# Editing a minibinder against RuvC

The target was the bacterial crossover junction endodeoxyribonuclease RuvC, an enzyme that resolves Holliday junctions.

Target sequence: MADIFLGIDPGSRTTGYAVLTKENGKLVAMRCDTINMAHMDDHADRLQHIFDKVSKIIASFHPTSCAVETPVYGVDPLAMLKLGRAQAAAMLAITNNSIPVTEYYPKQVKKSITGNGNASKEQVAFMLRKMVKLPEEKLSKDATDALAVAWCHLMKQNSIQNRIPKSNKKTHQNNSTSSWESFAANNPDRISE

Starting minibinder, 63 residues: SYVEEELEEVIEELKEQAPSFDELTMIRLYQMVLPVQYYLENGEIEKAREALEKLKKAVEEAQ

Co-folded model of the target and the binder:
């Protein structure tokens, strides 16, 4: 049974989420979307909505572990407080389902994806579009950020599980024809345009 | 540029080694190829060199 990872980008008006798995040697985003609360007047109702929606996402996808991005200093104190509450609402839905949750700082996520903790959002988006089979629809900024969190978590979990470096004794053929498979299947003639 | 030529050499080596790497190793190596390509596309040659050296080290360690 493949591991399924839920990534959360908390926000008090819009919270991003992404469900990521590995399928036949490819990284596949099963869902990337948002939970929108911008139209709700009451903050407590927005937190309840986050909790309910994350609980429903968990019931639908059965993630084996979850990752949330931790808010960082740099916004006004009230906005920071509301962001932390939104994160807590998501985390409680996760722990209420007895699923492990890990927090990541934005610099950890960027570094895990690009090798540079100060990478631009454009570089992060470039990496994700090349590495992950995305839904056909455009992703919102918050959904993309959530996918980055899920990706970071997937890579970190595999690093922990593979504490002893893997040898090159295993052979395995990739099944898709993406630019990744072109690279792995000895088909690239040049660097991409 | 020299970085582009060196990247092509590494990609050719990875094509030869691909059947011997497991799926996650190939994912990690491809993840390291992409920053080199990104920096080259944007004319950031020094960053491309730094990314390329990291890639080379990772390929050696994977063997």
């Amino acid at each position: 049974m493949a591991d399924i990872f839920l990534g959360i980008d908390p926000g008090s008006r819009t919270t991003g989420y992404a469900v990521l798995t590995k399928e036949n040697g490819k990284l596949v985003a099963m869902r990337c979307d948002t939970i929108n609360m911008a139209h709700m007047d009451d903050h407590a109702d927005r937190l309840q909505h986050i909790f309910d929606k994350v609980s429903k996402i968990i019931a639908s996808f059965h993630p084996t572990s979850c990752a949330v991005e931790t808010p960082v200093y740099g916004v006004d104190p009230l906005a920071m407080l509301k962001l932390g509450r939104a994160q807590a609402a998501a985390m409680l839905a996760i722990t209420n389902n007895s699923i492990p949750v890990t927090e990541y700082y934005p610099k950890q996520v960027k570094k895990s994806i690009t090798g540079n903790g100060n990478a631009s959002k454009e570089q992060v988006a470039f990496m994700l579009r090349k590495m992950v089979k995305l839904p056909e629809e455009k992703l919102s900024k918050d959904a993309t950020d959530a996918l980055a969190v899920a990706w970071c978590h997937l890579m970190k979990q595999n690093s922990i599980q593979n504490r002893i470096p893997k040898s090159n004794k295993k052979t395995h053929q990739n099944n898709s024809t993406s630019s990744w498979e072109s690279f792995a299947a000895n088909n690239p003639d040049r660097i991409s345009e | 540029s020299y970085v582009e030529e060196e990247l092509e050499e590494v990609i050719e080596e990875l094509k030869e080694q691909a059947p011997s790497f497991d799926e996650l190793t190939m994912i990690r190596l491809y993840q390291m190829v992409l920053p080199v390509q990104y920096y080259l596309e944007n004319g950031e040659i020094e960053k491309a060199r730094e990314a390329l050296e990291k890639l080379k080290k990772a390929v050696e360690e994977a063997q």

The starting binder met the target through its second helix. At one end, binder Glu23 formed a salt bridge with target Lys22. In the middle, binder Gln31 hydrogen-bonded to the backbone of target Ser112 and Ile113, while binder Leu34 lay against target Phe126, Met127, Lys130 and Met131. At the other end, binder Tyr38 and Tyr39 met target Gln123.

All structures here, and all gains, losses and ties, were computed rather than measured. Each mutant was made from the best design so far, called the template, and compared with it. Edited residues always belong to the binder.

## Glu23 to Lys and Leu24 to Met

Per the model, Glu23 to Lys with Leu24 to Met probably did not alter affinity, and the template stayed. The binder shifted, and position 23 lost its salt bridge, lying instead against target Asn24, Gly25 and Asn175. Met24 kept leucine's contacts with target Lys22 and Asn158 and added Met155. A loss and a gain may have cancelled, though a paired edit could not establish that.

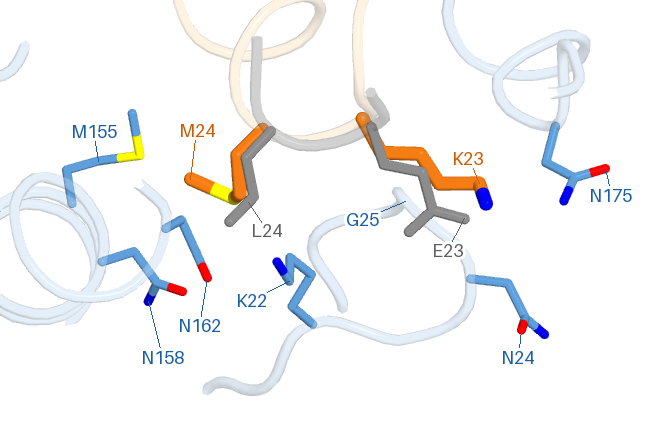
Glu23 to Lys and Leu24 to Met near target Lys22, Gly25 and Met155, with old side chains gray, new ones orange and target residues blue. Throughout, dashed lines are the polar contacts of just the one model drawn; the description keeps to bonds found in a majority of the models.

## Leu14 to Val and Met26 to Arg

The predicted affinity of the mutant with Leu14 to Val and Met26 to Arg came out ahead of the template's. On the first helix, Leu14 had made no lasting contact, but with the binder repositioned, Val14 reached target Trp180. On the second, position 26 traded packing against target Trp180 and Phe183 for a hydrogen bond to Ser179, a natural role for arginine's long, polar side chain. Either edit could have helped, and both were carried forward.

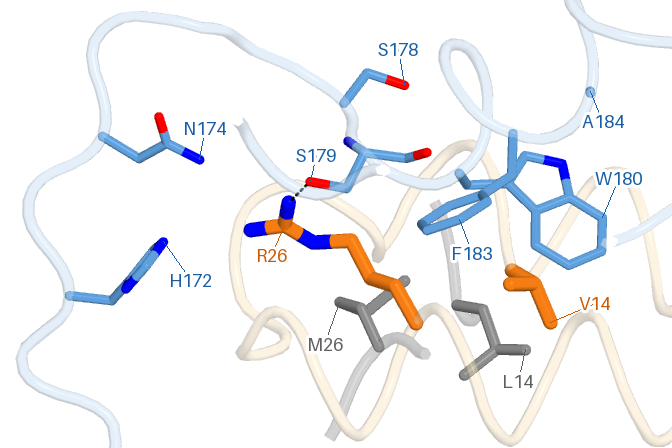
Leu14 to Val and Met26 to Arg, with target Ser179, Trp180 and Phe183.

## Tyr30 to Arg and Glu41 to Arg

With Tyr30 to Arg and Glu41 to Arg, the binder was predicted to bind far less tightly, and both edits were dropped. Tyr30 had rested against target Met131 and Phe183, whereas Glu41 only grazed Phe126 and Glu193. The mutant could not be placed reliably. Putting a charge where an aromatic ring had met hydrophobic partners was a plausible cause, although neither edit was tested alone.

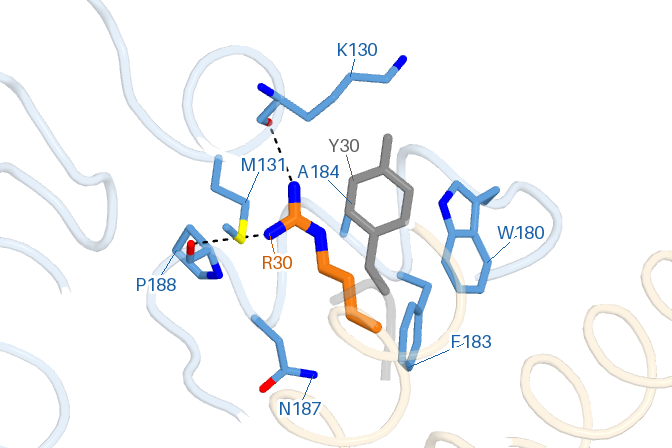
Tyr30 to Arg, with target Lys130, Met131 and Phe183.

## Phe21 to Tyr

In the model, the Phe21 to Tyr mutant seemed to bind about as strongly as the template, which was retained. Position 21 sat in the loop between the first two helices. Although the binder moved, neither ring made steady contact with the target, so the added hydroxyl presumably had nothing to engage.

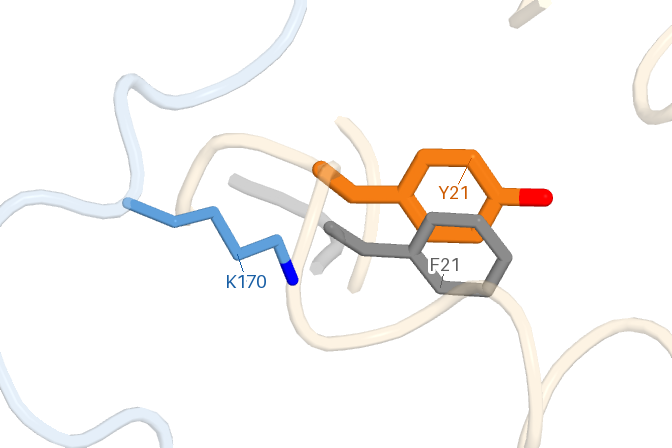
Phe21 to Tyr, with target Lys170.

## Leu24 to Met

Leu24 to Met, applied alone, yielded a tighter predicted binder, which became the template. Near the start of the second helix, leucine had touched target Asn158 and Asn162; methionine touched Lys22, Met155 and Asn158. Its longer, flexible chain may have reached nonpolar surface that branched leucine missed. This hinted that Lys23 had masked a benefit in the first mutant, though the template had since changed.

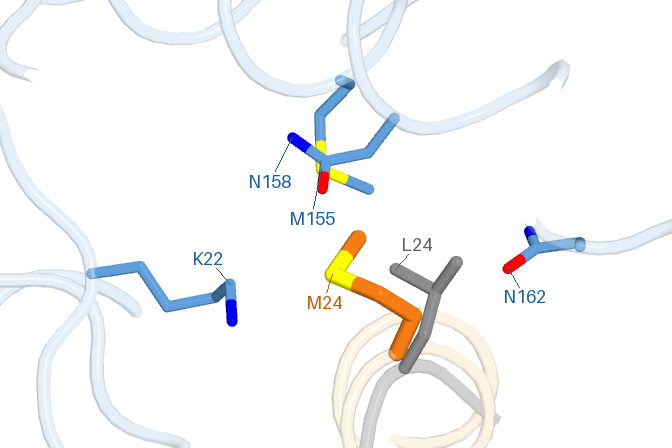
Leu24 to Met, with target Lys22, Met155, Asn158 and Asn162.

## Leu34 to Asp

Per the model, Leu34 to Asp probably lowered affinity a great deal, so leucine stayed. From the middle of the second helix, it had nestled against target Phe126, Met127, Lys130 and Met131. No dependable bound arrangement emerged for the mutant. Aspartate likely failed because it offered little hydrophobic surface, and burying its charge there would mean a costly loss of surrounding water.

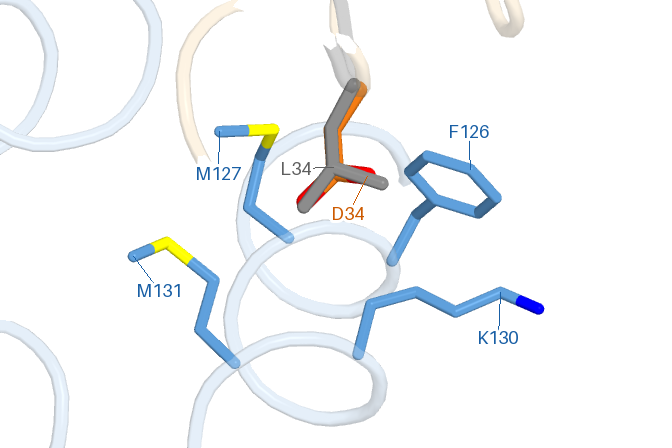
Leu34 to Asp, overlaid on the earlier design's pose, with target Phe126, Met127, Lys130 and Met131.

## Lys15 to Asp

The computed affinity of the Lys15 to Asp mutant came out far behind the template's, and the edit was discarded. Lys15, on the first helix, had only brushed target Ala184, and the mutant's placement was uncertain, so contacts did not explain the loss. Charge reversal or aspartate's poor fit to helices may have contributed.

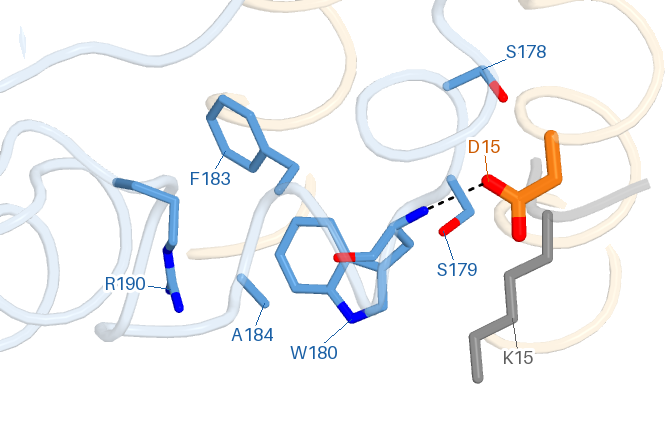
Lys15 to Asp, with target Trp180, Phe183 and Ala184.

## Glu23 to Arg

With Glu23 to Arg, the modelled binder appeared to bind much less tightly, and glutamate was kept. It had formed the salt bridge to target Lys22 and a hydrogen bond to the backbone of target Gly25; the mutant found no convincing position. Repulsion from Lys22 was possible, but charge alone seemed an incomplete explanation, since lysine here had been tolerated alongside Leu24 to Met. Compensation in that pair, arginine's bulkier tip or the different template could account for the contrast.

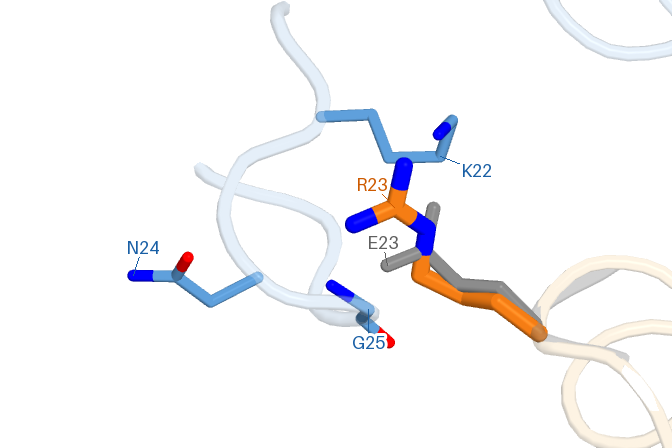
Glu23 to Arg, overlaid on the earlier design's pose, with target Lys22, Asn24 and Gly25.

## Tyr38 to Phe and Tyr39 to Phe

The mutant with Tyr38 to Phe and Tyr39 to Phe seemed, by prediction, to bind less strongly than the template and was set aside. Each edit removed a hydroxyl. Phe38 kept contact with target Gln123 and Phe126 and added Glu122, but Phe39 lost the hydrogen bond to Gln123 and scarcely reached it. As the binder shifted, its Glu41 met target Phe126, while its Met24 and Ile27 left target Lys22 and Leu27, respectively. The missing hydrogen bond was a reasonable but unproven cause.

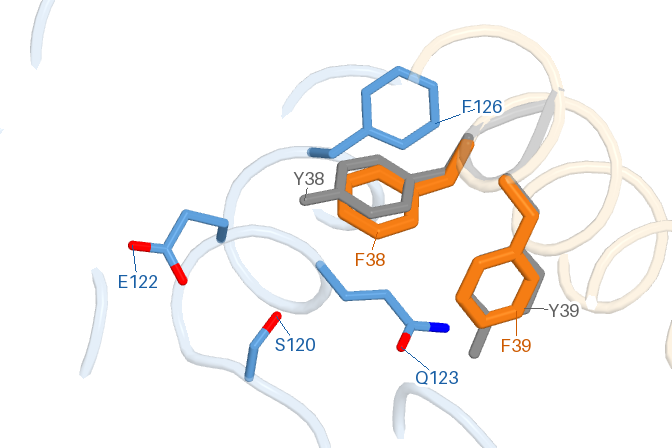
Tyr38 to Phe and Tyr39 to Phe, with the old binder overlaid on the new pose beside target Glu122, Gln123 and Phe126.

## Pro35 to Asn and Tyr38 to Phe

Pro35 to Asn and Tyr38 to Phe together yielded a tighter binder in the model, and both entered the template. Proline had simply leaned on target Met127. Asn35 kept that contact and hydrogen-bonded to target Gln123 and the backbone of Thr114, while Phe38 again added Glu122. The binder resettled, bringing its Gln31 against target Met127 and its Glu41 against Phe126. Its Glu23, Met24 and Ile27 lost packing with target Gly25, Lys22 and Leu27, respectively.

Asparagine's amide can both donate and accept hydrogen bonds, and removing proline can relieve a helix. Because Phe38 appeared in both a losing and a winning pair, its companion edits probably made the difference, although none was isolated.

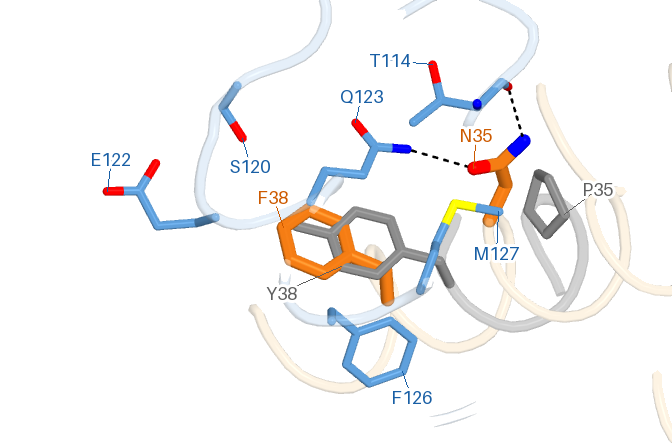
Pro35 to Asn and Tyr38 to Phe, with target Thr114, Gln123, Phe126 and Met127.

## Val14 to Leu

Per the model, reverting Val14 to Leu probably left affinity unchanged, so valine remained. Binder positions 14 and 26 both lost their packing against target Trp180, evidently at little cost. This pointed toward Arg26 as the source of the earlier paired gain, with the caution that the reversion was made in a later template.

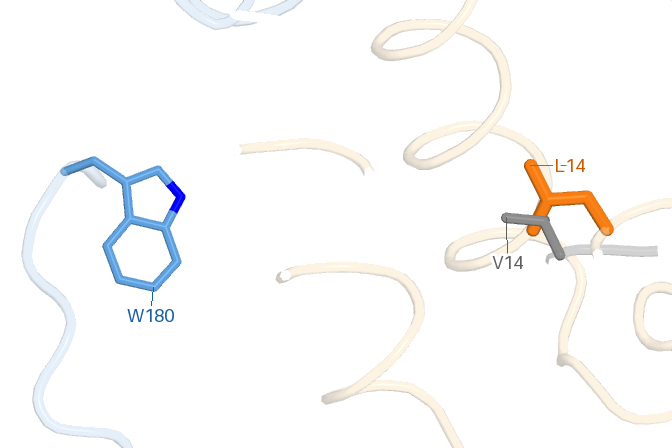
Val14 to Leu, with target Trp180.

## Glu12 to Ile and Gln37 to Met

The predicted affinity of the mutant with Glu12 to Ile and Gln37 to Met came out even with the template's, and neither edit was kept. Glu12 had skimmed target Pro188, and Ile12 found no stable partner. Gln37 had grazed target Phe126, and Met37 only grazed Phe126 and Arg190. Extra hydrophobicity apparently offered little at the rim, where neither side chain packed closely.

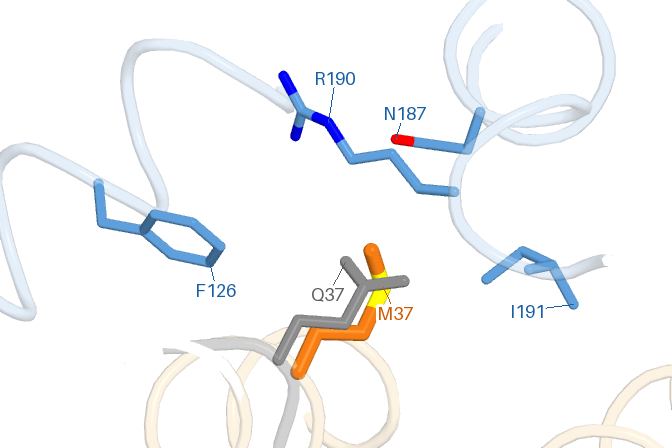
Gln37 to Met, with target Phe126 and Arg190.

## Ile11 to Val and Val14 to Ser

With Ile11 to Val and Val14 to Ser, the binder appeared to bind less tightly in the model, and the template stood. Ile11 had lain against target Phe183 and Ile191, and Val14 against Trp180; neither smaller replacement held a contact. The binder moved, and although its Gln37 gained target Phe126, its Ala18 and Arg26 left Trp180, and its Tyr30 lost a hydrogen bond to the backbone of target Lys130.

Leu14 had lost the Trp180 contact harmlessly, so shortening position 11, making position 14 polar, or both seemed likelier causes.

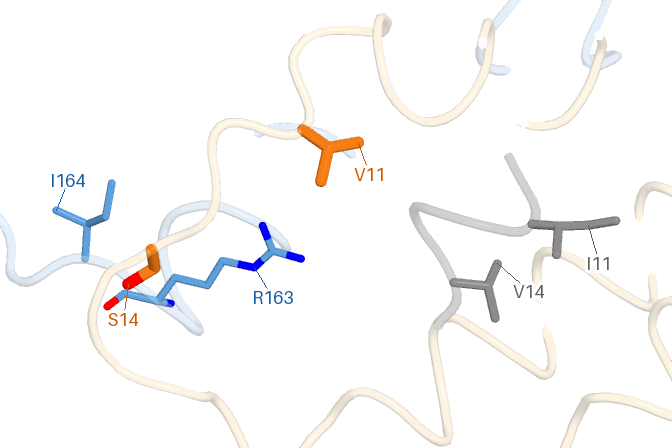
Ile11 to Val and Val14 to Ser, with the old binder overlaid on the new pose and target Arg163 and Ile164 shown.

## Lys15 to Met and Gln31 to Asn

The mutant with Lys15 to Met and Gln31 to Asn seemed, as computed, to bind far less strongly than the template and was rejected. Met15 still touched target Trp180 but lost lysine's hydrogen bond to the Pro188 backbone. Asn31, one carbon shorter than glutamine, retained target Ile113 and Met127 but lost the Ser112 backbone bond and the Trp151 contact. Bonds to a backbone demand a donor at the right distance, so either edit could have been costly.

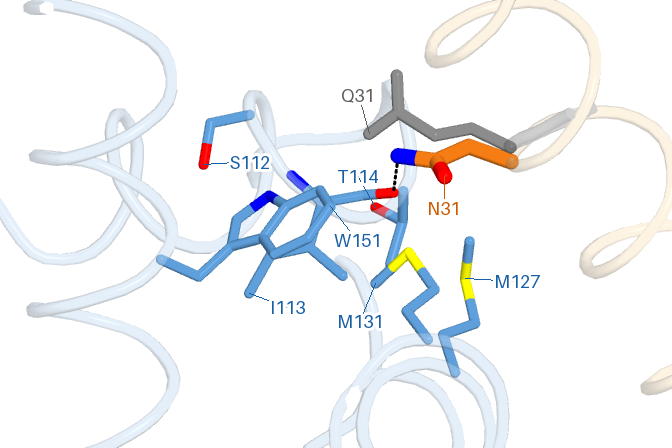
Gln31 to Asn, with target Ser112, Ile113, Met127 and Trp151.

## Ile27 to Thr

Ile27 to Thr yielded a binder predicted to be equivalent to the template, and isoleucine stayed. It had packed from the second helix against target Trp151, Met155 and Thr177, whereas the smaller, more polar threonine made only glancing contact with Trp151 and Met155. The contacts did not explain this tolerance, a reminder that visible packing need not contribute much.

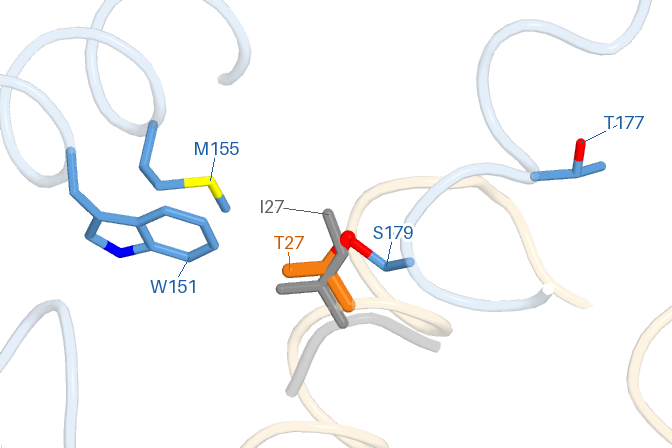
Ile27 to Thr, with target Trp151, Met155 and Thr177.

## Arg28 to Lys and Glu41 to Tyr

Per the model, Arg28 to Lys with Glu41 to Tyr probably made no difference to affinity, and neither was adopted. Position 28 stayed positive and lacked a steady target partner in either form. Tyr41 lay against target Phe126 just as glutamate had, suggesting that an aromatic ring added little at this edge.

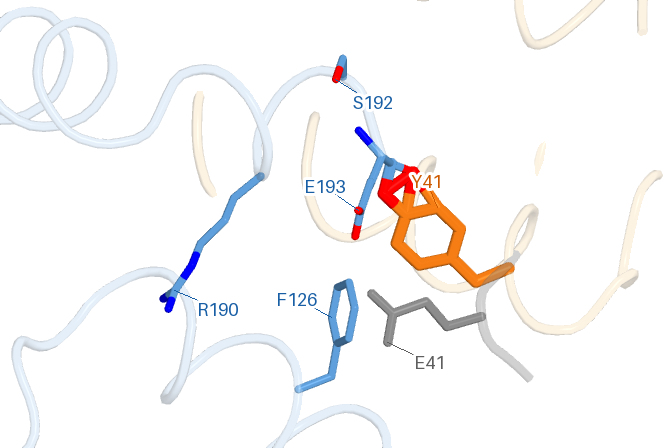
Glu41 to Tyr, with target Phe126, Arg190 and Glu193.

## Phe38 to Trp

The modelled affinity of the Phe38 to Trp mutant came out level with the template's, so phenylalanine was retained. Both rings rested against target Glu122, Gln123 and Phe126. The smaller ring probably already covered the useful surface.

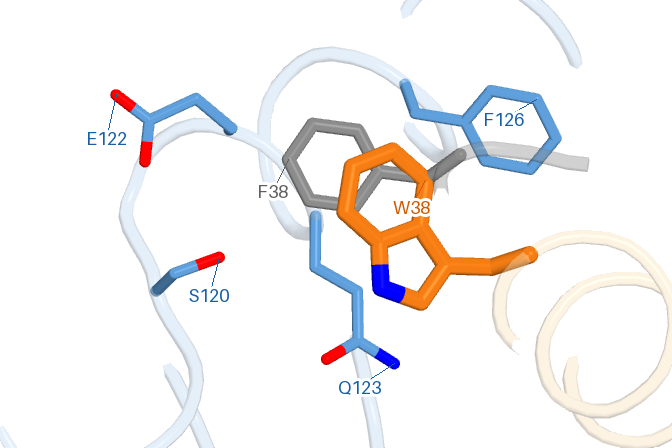
Phe38 to Trp, with target Glu122, Gln123 and Phe126.

## The resulting design and what the predictions favor

The best design carried Leu14 to Val, Leu24 to Met, Met26 to Arg, Pro35 to Asn and Tyr38 to Phe. It was predicted to bind far better than the starting design, and its interface was modelled with confidence.

Final sequence: SYVEEELEEVIEEVKEQAPSFDEMTRIRLYQMVLNVQFYLENGEIEKAREALEKLKKAVEEAQ

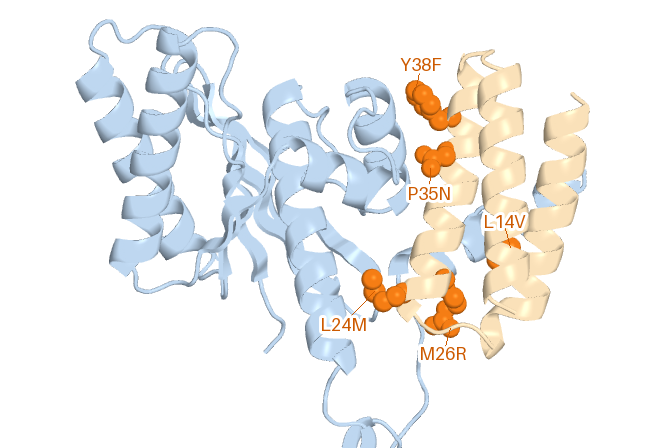
The final complex, with the target pale blue, the binder pale orange and side chains that differ from the start as orange spheres.

The predictions favored a second helix with a hydrophobic center: binder Leu34 against target Met127 and Met131, and probably an aromatic Tyr30 against Met131 and Phe183. Around it, they favored polar side chains of suitable reach, with binder Gln31 and Asn35 bonding to the target backbone from Ser112 to Thr114, and binder Asn35 and Tyr39 to target Gln123. The evidence for those polar residues came from paired edits. Toward the start of that helix, they preferred Glu23 opposite target Lys22, methionine over leucine at 24, and probably arginine at 26. Either phenylalanine or tryptophan served at 38.

On the first helix, the predictions favored keeping Lys15, along with nonpolar residues at 11 and 14 near target Phe183, Ile191 and Trp180. The edits tried at binder positions 12, 21, 27, 28 and 37 made little difference. The clearest things to avoid were aspartate at 15 or 34 and arginine at 23. Paired edits also cautioned against charging position 30, shortening 11 or 31, placing serine at 14 and removing the hydroxyl of Tyr39.